Engineer: The target is the tRNA threonylcarbamoyladenosine biosynthesis protein TsaE from Mesoplasma.

Target sequence: MVKSKLLLNQELLSQKQSKKKQLNQLQNQQLKNQRLIKMRKEVELASLEDTKKLAKELVKLAKPGVFFLMSGYLGAGKTTLTKSLLKELGVEESVTSPTFVIMNQYDNGSLNINHMDAYRLTKNDDLYLYLETPEQDFNIIEWYDNVDFDYDNYKNYKINITKTGDTTRLVTIESRD

Starting binder: MKNKYKVIKVEVVIDAKDAEEARKKVFEEARRLAKELGLSEDVRVLIRRKYERNGKVLFMIIYADPKEE

Here is the predicted structure of the unmutated complex.
């Protein structure tokens, strides 16, 4: 009598724990199914000061495993914004994207920062070889569409820069998840 | 189809007055070593910064040379 009543109570508790576990999995799946565009922001830049202001906002998102995916026509301002981001992150050296070196890593004392220019890379390039541990670093990739890499496995922000005038730019920032 | 690579990693210690000079020097060293090692014109060059202390910067230069076998 006591054993059968105790076994029934343990079975009911196990069923409740199983249903709670299934509900949590469904909630997590619903969050993953919201991987459509979660945020879209447009910012007009009319000066270098506007670029610095945007960089100060964007560096708040610079965390291990995050990707900034930079796009825009050649000369649209990708490298200028990247220089401002690195300066706001505390990187003191001048940032250049020479054709010989495709990736530079910076260290601001608490965060490793990968800056890659994929301009001359192709779908045959292995980005995991080049980045090694992207989940531990903050990653800025210019020309990110040139390589075959699954950026959606990581938190990422797609940052498009369009020239709208001699000194004006439109920056579009999108994120998913 | 991913490339096959010959991978070479070289640690260098750069003595420089500031970070900008250190970066210029490591770029020059990376170019010099690529020629000395006979690497192809298609070599991918990556520069990792490990740390800085007392005017010296430790870099890792990584060469990934996509050579056919």

Analyst: All structures and mutation effects here are computed predictions, not measurements.

Engineer: In the first trial, do binder mutations Arg31 to Val, Arg44 to Tyr and Arg48 to Tyr improve predicted binding, or are they a liability?

Analyst: Together they're a large predicted liability, leaving no reliable docking. In the parent sequence, Arg31 rests on target Phe100, while strand residues Arg44 and Arg48 form salt bridges with target Asp125 and Glu132. Tyrosine can't replace those charge pairs, which may explain the loss.

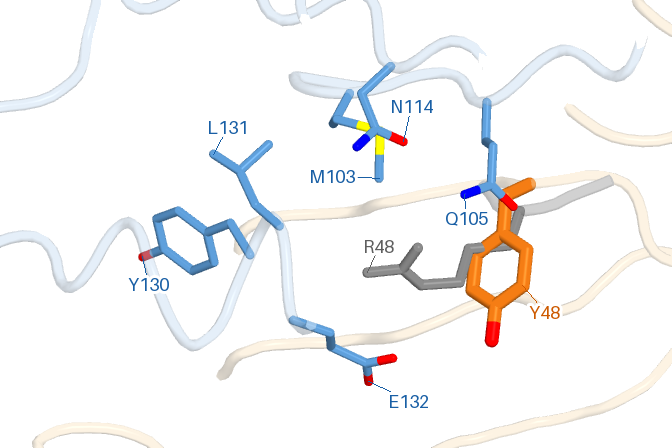
Arg48 to Tyr, overlaid on the earlier pose near target Gln105 and Glu132, with the old side chain gray, the new orange and the target blue. Throughout, dashed lines are the polar contacts of just the one model drawn; a bond that most other predictions lack is treated as absent in the text.

Engineer: Is a variant with Glu41 to Gln and Ala64 to Pro worth synthesizing if my goal is tighter predicted binding?

Analyst: No, it's predicted to bind far worse, and no dependable complex emerges. Glu41 only grazes target Arg120, and Ala64 target Leu129 and Tyr130. Proline lacks a backbone NH, so it could disrupt the binder's third strand.

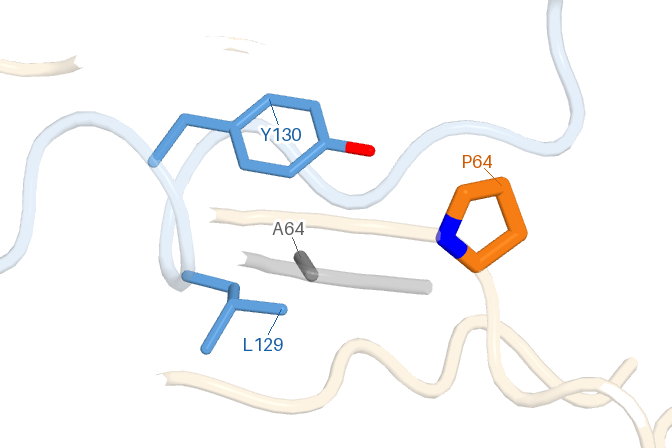
Ala64 to Pro, overlaid on the earlier pose near target Leu129 and Tyr130.

Engineer: Would Phe27 to Gln and Arg49 to Tyr make the binder better?

Analyst: Probably not; predicted binding looks unchanged, so the parent sequence stays. Helix position 27 loses its packing against target Pro98 and Asn104. Position 49 trades a salt bridge with target Glu93 for contacts with Gln105 and Asp107. The losses and gains may cancel.

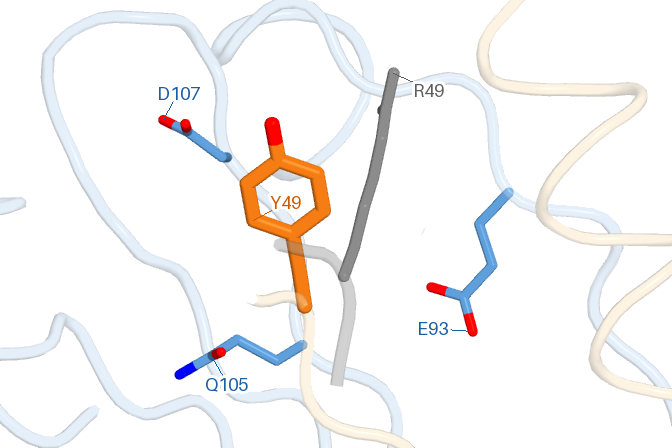
Arg49 to Tyr, with target Glu93, Gln105 and Asp107.

Engineer: How would you describe the impact of Arg23 to Tyr, Ile47 to Val and Arg49 to Met?

Analyst: Strongly negative, most likely, with no convincing placement. Both arginines pair with target Glu93, and helix residue Arg23 also hydrogen-bonds to target Asn104. Neither replacement is charged, and valine offers target Val101 less surface than isoleucine. Any of these could matter.

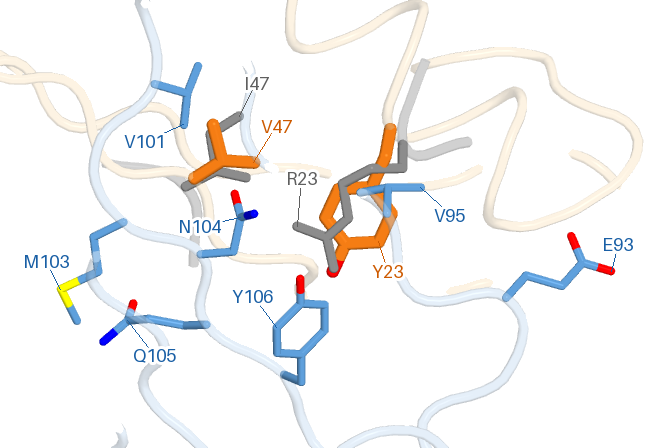
Arg23 to Tyr and Ile47 to Val, with target Glu93, Val101 and Asn104.

Engineer: Are Met1 to Leu and Arg23 to Val bad news for binding?

Analyst: Yes, very bad news in the prediction, which can't dock this variant reliably. Met1 merely brushes target Asn124. I suspect position 23, where valine lacks the reach and charge to engage target Glu93.

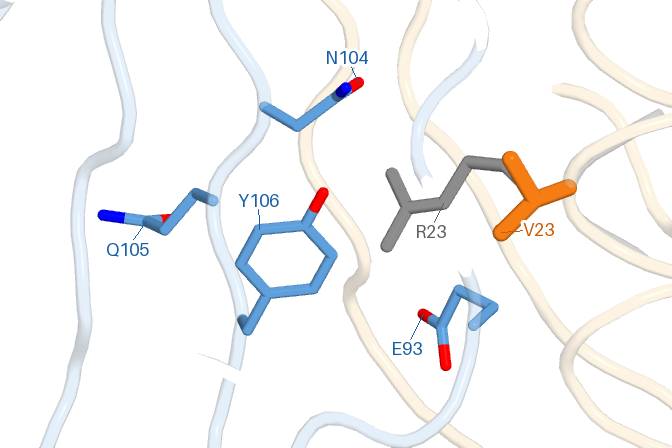
Arg23 to Val, with target Glu93, Asn104 and Tyr106.

Engineer: Do Arg44 to Glu and Ala64 to Trp help or hurt?

Analyst: They're predicted to hurt badly, leaving the binding mode uncertain. Glutamate puts a negative charge where Arg44 pairs with target Asp125, and tryptophan may crowd target Leu129 and Tyr130.

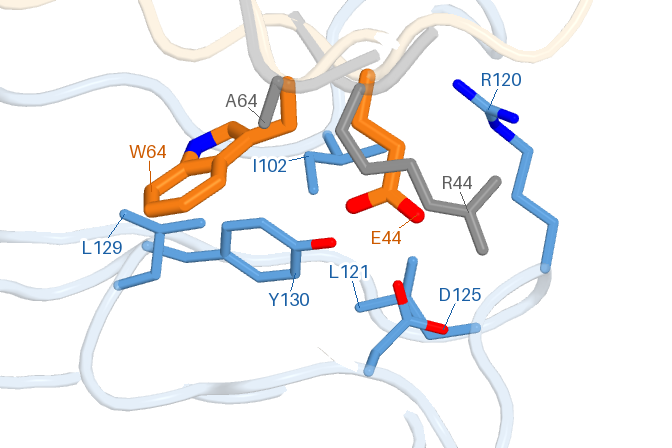
Arg44 to Glu and Ala64 to Trp, overlaid on the earlier pose near target Asp125 and Tyr130.

Engineer: Is Val7 to Trp with Val45 to Trp worth making?

Analyst: No, it's expected to bind much worse, with no trustworthy pose. Val7 touches target Leu129. Val45 sits against target Phe100 and Val101 while its backbone pairs with Ile102, and a bulky ring could pry those strands apart.

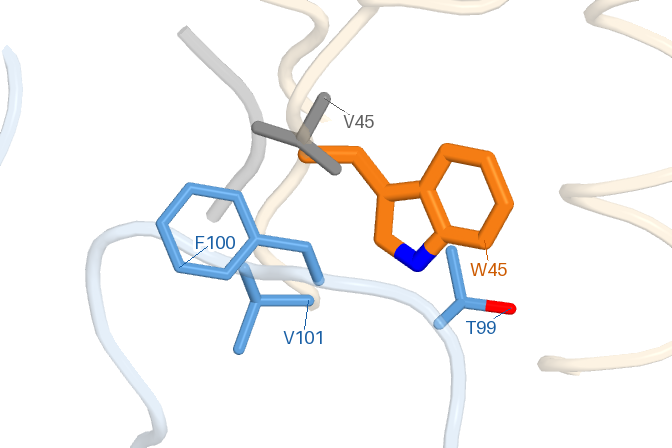
Val45 to Trp, with target Phe100 and Val101.

Engineer: Would Tyr5 to Phe and Leu46 to Met improve the binder?

Analyst: Probably, yes; predicted binding improves, and this becomes the parent sequence. Position 5, on the first strand, loses hydrogen bonds to target Asp125 and Tyr130 but still touches Leu129. Met46 keeps leucine's contacts with target Ile102, Met103 and Tyr130. Its flexibility may suit that hydrophobic patch, though the contacts don't clearly explain the gain.

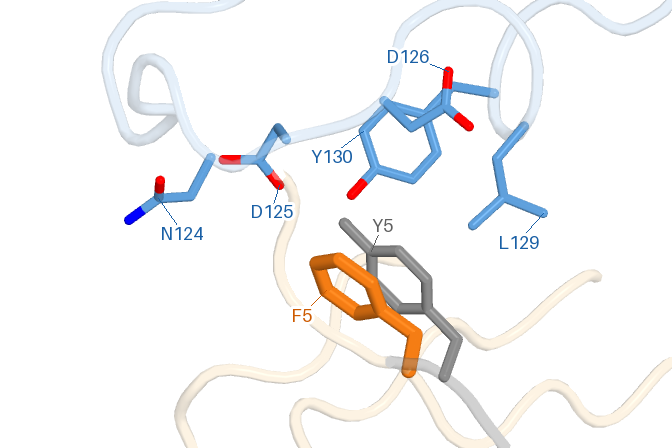
Tyr5 to Phe, with target Asp125, Leu129 and Tyr130.

Engineer: What is the impact of Ala19 to Lys and Arg49 to Pro?

Analyst: Positive, most likely, and both carry forward. Lys19 lies against target Glu93 as alanine did, adding a complementary charge. Arg49, by now paired with target Asp107, gives way to a proline resting on target Gln105, perhaps stiffening the strand's end. Binder Val45 gains a backbone bond to target Phe100, although Val7 and Lys9 lose contacts.

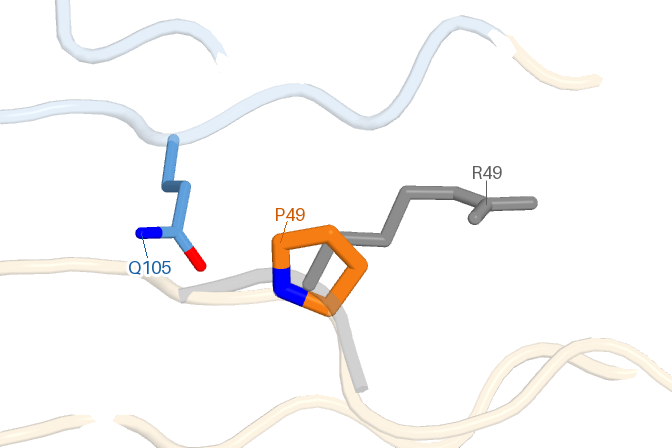
Arg49 to Pro beside target Gln105, with the old binder overlaid on the new pose.

Engineer: Are Arg44 to Lys and Arg48 to Val bad news?

Analyst: Yes, predicted binding falls sharply, and no credible complex forms. Lysine keeps the charge but may not reproduce Arg44's packing and hydrogen bonding with target Tyr130. Valine can't make Arg48's salt bridge to target Glu132.

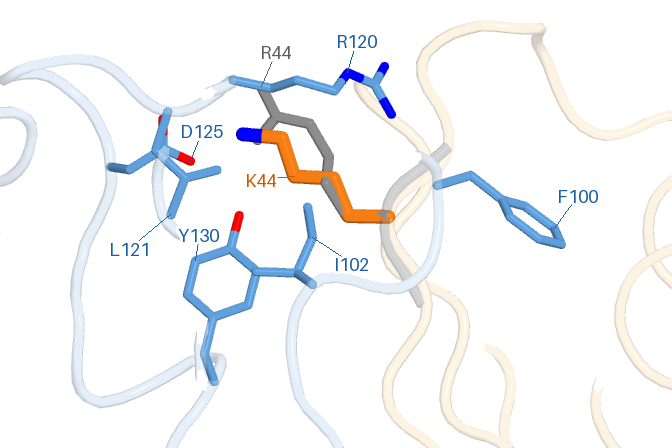
Arg44 to Lys, overlaid on the earlier pose near target Asp125 and Tyr130.

Engineer: Do Arg44 to Glu and Val45 to Ala improve predicted binding, or are they a liability?

Analyst: They're a predicted liability. Glu44 still touches target Ile102 and Tyr130 but loses Asp125 and Leu121, so escaping arginine's like-charge neighbor, target Arg120, seems insufficient compensation. Ala45 keeps the neighboring packing but loses a backbone bond to target Met103.

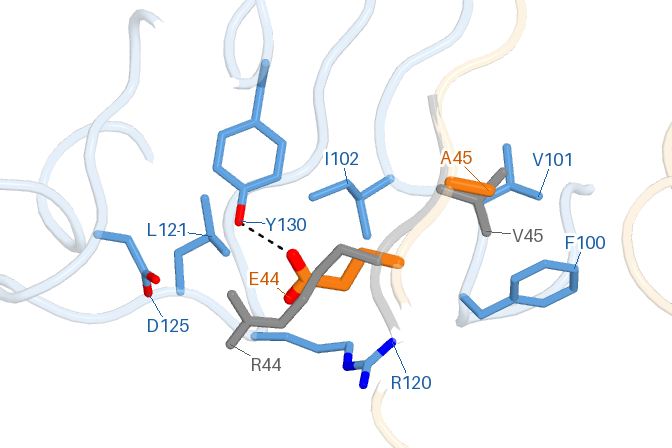
Arg44 to Glu and Val45 to Ala, with target Phe100, Ile102 and Asp125.

Engineer: Should I synthesize the variant with Val13 to Leu, Glu20 to Lys and Arg23 to Met?

Analyst: No, it's predicted to bind worse, and the binder shifts. Position 13 makes no lasting target contact, and position 20 moves from target Val95 to Glu93. Met23 still touches target Glu93 and Asn104 but loses arginine's salt bridge and hydrogen bonds, a plausible cause.

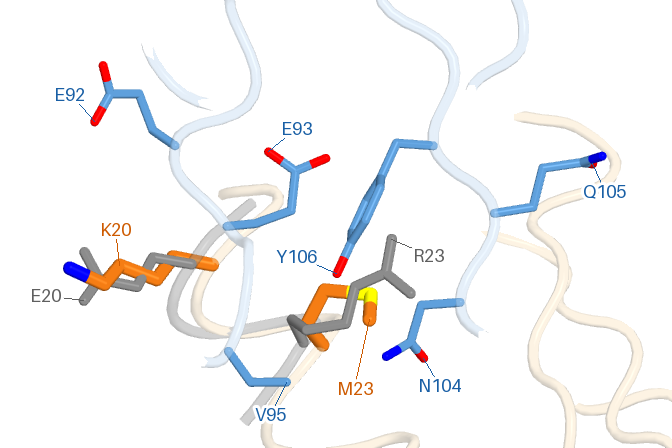
Arg23 to Met and Glu20 to Lys, with target Glu93, Val95 and Asn104.

Engineer: Would Arg23 to Tyr and Glu29 to Asp make it better?

Analyst: Probably not; modelled binding looks worse. Tyr23 keeps a hydrogen bond to target Gln105's backbone and touches Tyr106, but loses Glu93, Val95 and Asn104. Position 29 stays off the interface, so suspicion again falls on losing arginine.

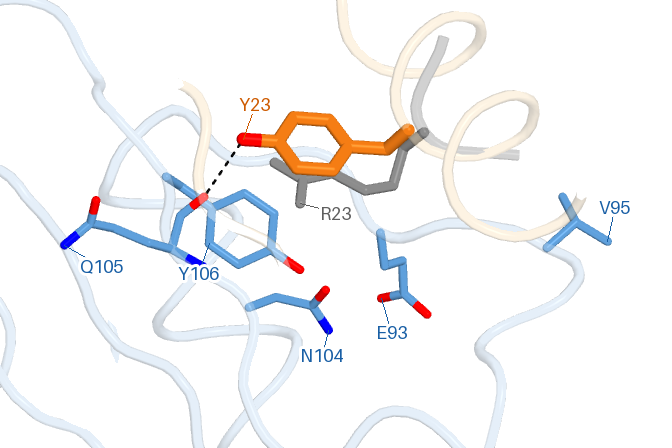
Arg23 to Tyr, with target Glu93, Gln105 and Tyr106.

Engineer: How would you describe the effect of Leu37 to Ile and Val45 to Phe?

Analyst: Very negative, most likely, with no well-defined docking. Leu37 has no consistent target contact. Like tryptophan earlier, phenylalanine at 45 may be too large beside target Phe100 and Val101.

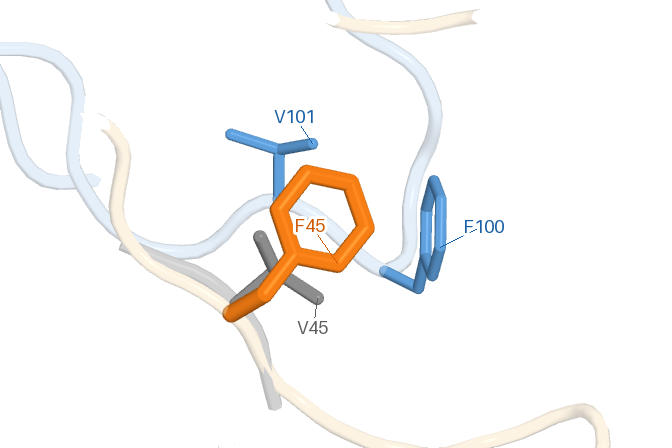
Val45 to Phe, overlaid on the earlier pose near target Phe100 and Val101.

Engineer: Are Lys2 to Arg, Lys4 to Leu and Val7 to Ala bad news?

Analyst: Yes, predicted binding weakens. Arg2 leans more closely on target Asn124, position 4 stays uninvolved, and Ala7 loses a faint touch on target Leu129. Binder Arg23 and Arg48 each lose a contact too, but the local changes don't explain why.

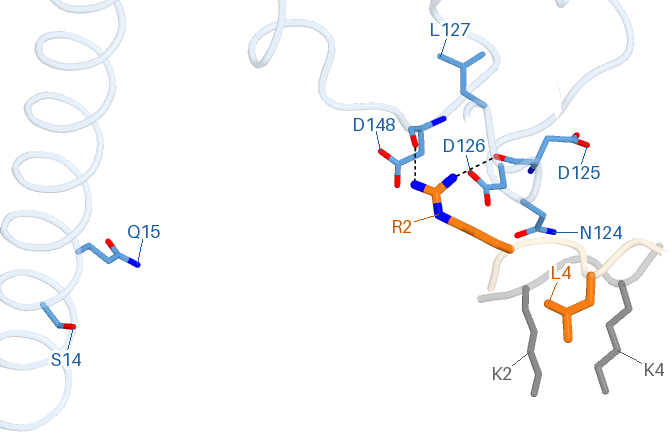
Lys2 to Arg and Lys4 to Leu, with target Asn124 and Asp125.

Engineer: Do Glu11 to Gln and Glu41 to Gln help or hurt?

Analyst: Neither; they're predicted to be neutral and aren't kept. Position 11 stays off the interface, and loop residue Gln41 adds a backbone hydrogen bond to target Arg120. That tolerance points toward Ala64 to Pro as the problem in the second trial.

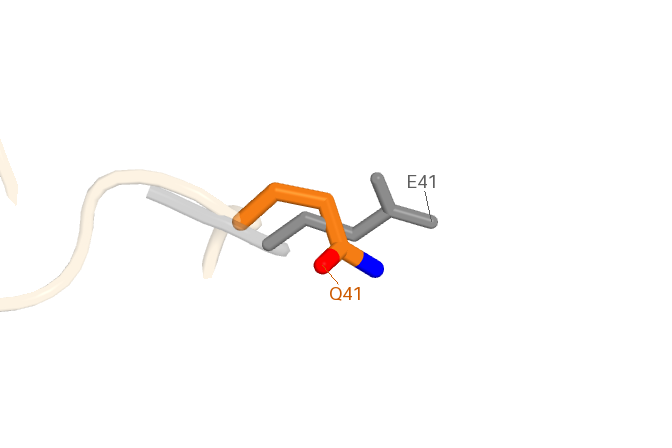
Glu41 to Gln, with no target residue close enough to be drawn.

Engineer: Is a variant with Phe27 to Leu, Arg31 to Gln and Arg48 to Asn worth making?

Analyst: No, its computed binding is weaker. Phe27 covers target Val95, Ser97, Pro98, Val101 and Asn104, whereas leucine makes only glancing contacts. Gln31 still meets target Phe100. Asn48 keeps target Gln105 but loses Met103, Tyr130 and Glu132. Since Gln27 was tolerated earlier, I lean toward position 48 as the cause.

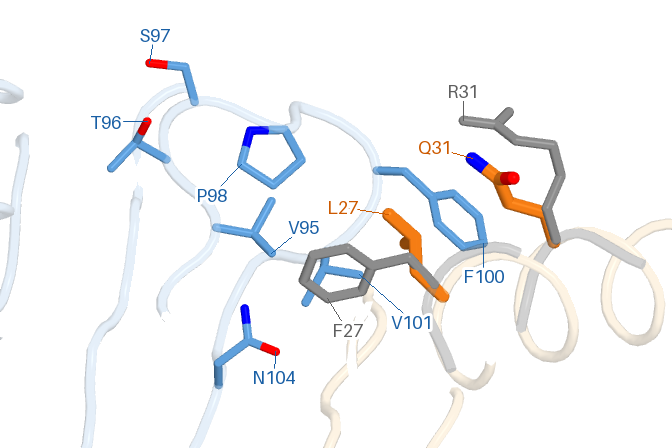
Phe27 to Leu and Arg31 to Gln, with target Pro98, Phe100 and Val101.

Engineer: Would Glu20 to Lys, Phe27 to Asn and Arg31 to Leu make the binder better?

Analyst: Probably, yes; predicted binding improves, and all three are kept. Lys20 retains target Val95 and adds Glu93, whose charge it complements. Asn27 covers less surface but hydrogen-bonds to target Ser97, and Leu31 offers target Phe100 a hydrophobic partner. Binder Val7 and Lys9 regain their contacts, while Arg23 loses its bond to target Asn104. No single mutation can take the credit.

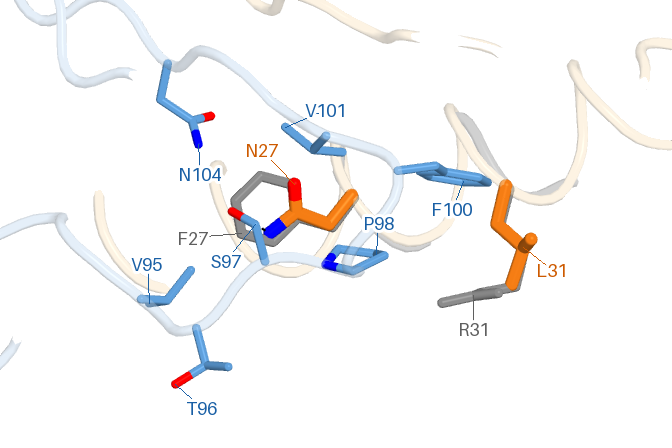
Phe27 to Asn and Arg31 to Leu, with target Ser97, Pro98 and Phe100.

Engineer: Which design is best overall?

Analyst: That last one, with a confidently modelled interface and far better predicted binding than the start. It carries Tyr5 to Phe, Ala19 to Lys, Glu20 to Lys, Phe27 to Asn, Arg31 to Leu, Leu46 to Met and Arg49 to Pro.

Final binder: MKNKFKVIKVEVVIDAKDKKEARKKVNEEALRLAKELGLSEDVRVMIRPKYERNGKVLFMIIYADPKEE

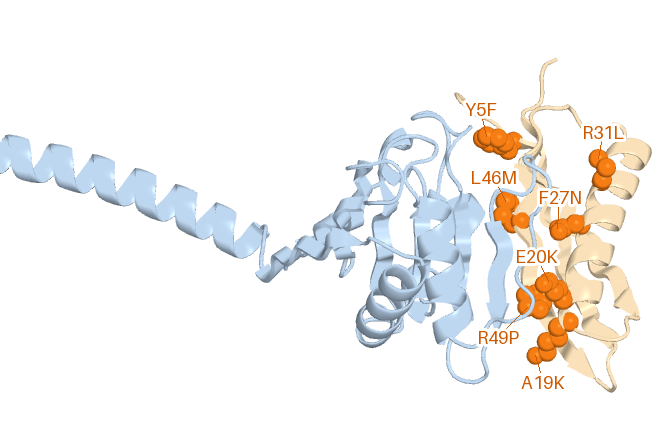
The whole final complex, with the target pale blue, the binder pale orange and side chains that differ from the start as orange spheres.

Engineer: What does this target want from a binder?

Analyst: The predictions favor a strand whose backbone pairs with target residues 100 to 105, with compact Val45 and hydrophobic Met46 and Ile47 along it. They favor Arg44 and Arg48 on either side, reaching target Asp125 and Glu132.

On the binder's helix, they favor Arg23, Lys19 and Lys20 around target Glu93, a small polar Asn27 at target Ser97, and hydrophobic Leu31 against target Phe100. Position 49 needs no charge and accepts proline.

They disfavor replacing Arg23, Arg44 or Arg48, putting aromatic rings at 45, and placing proline or tryptophan at 64. Because the mutations all come in groups, each single-position preference remains an inference.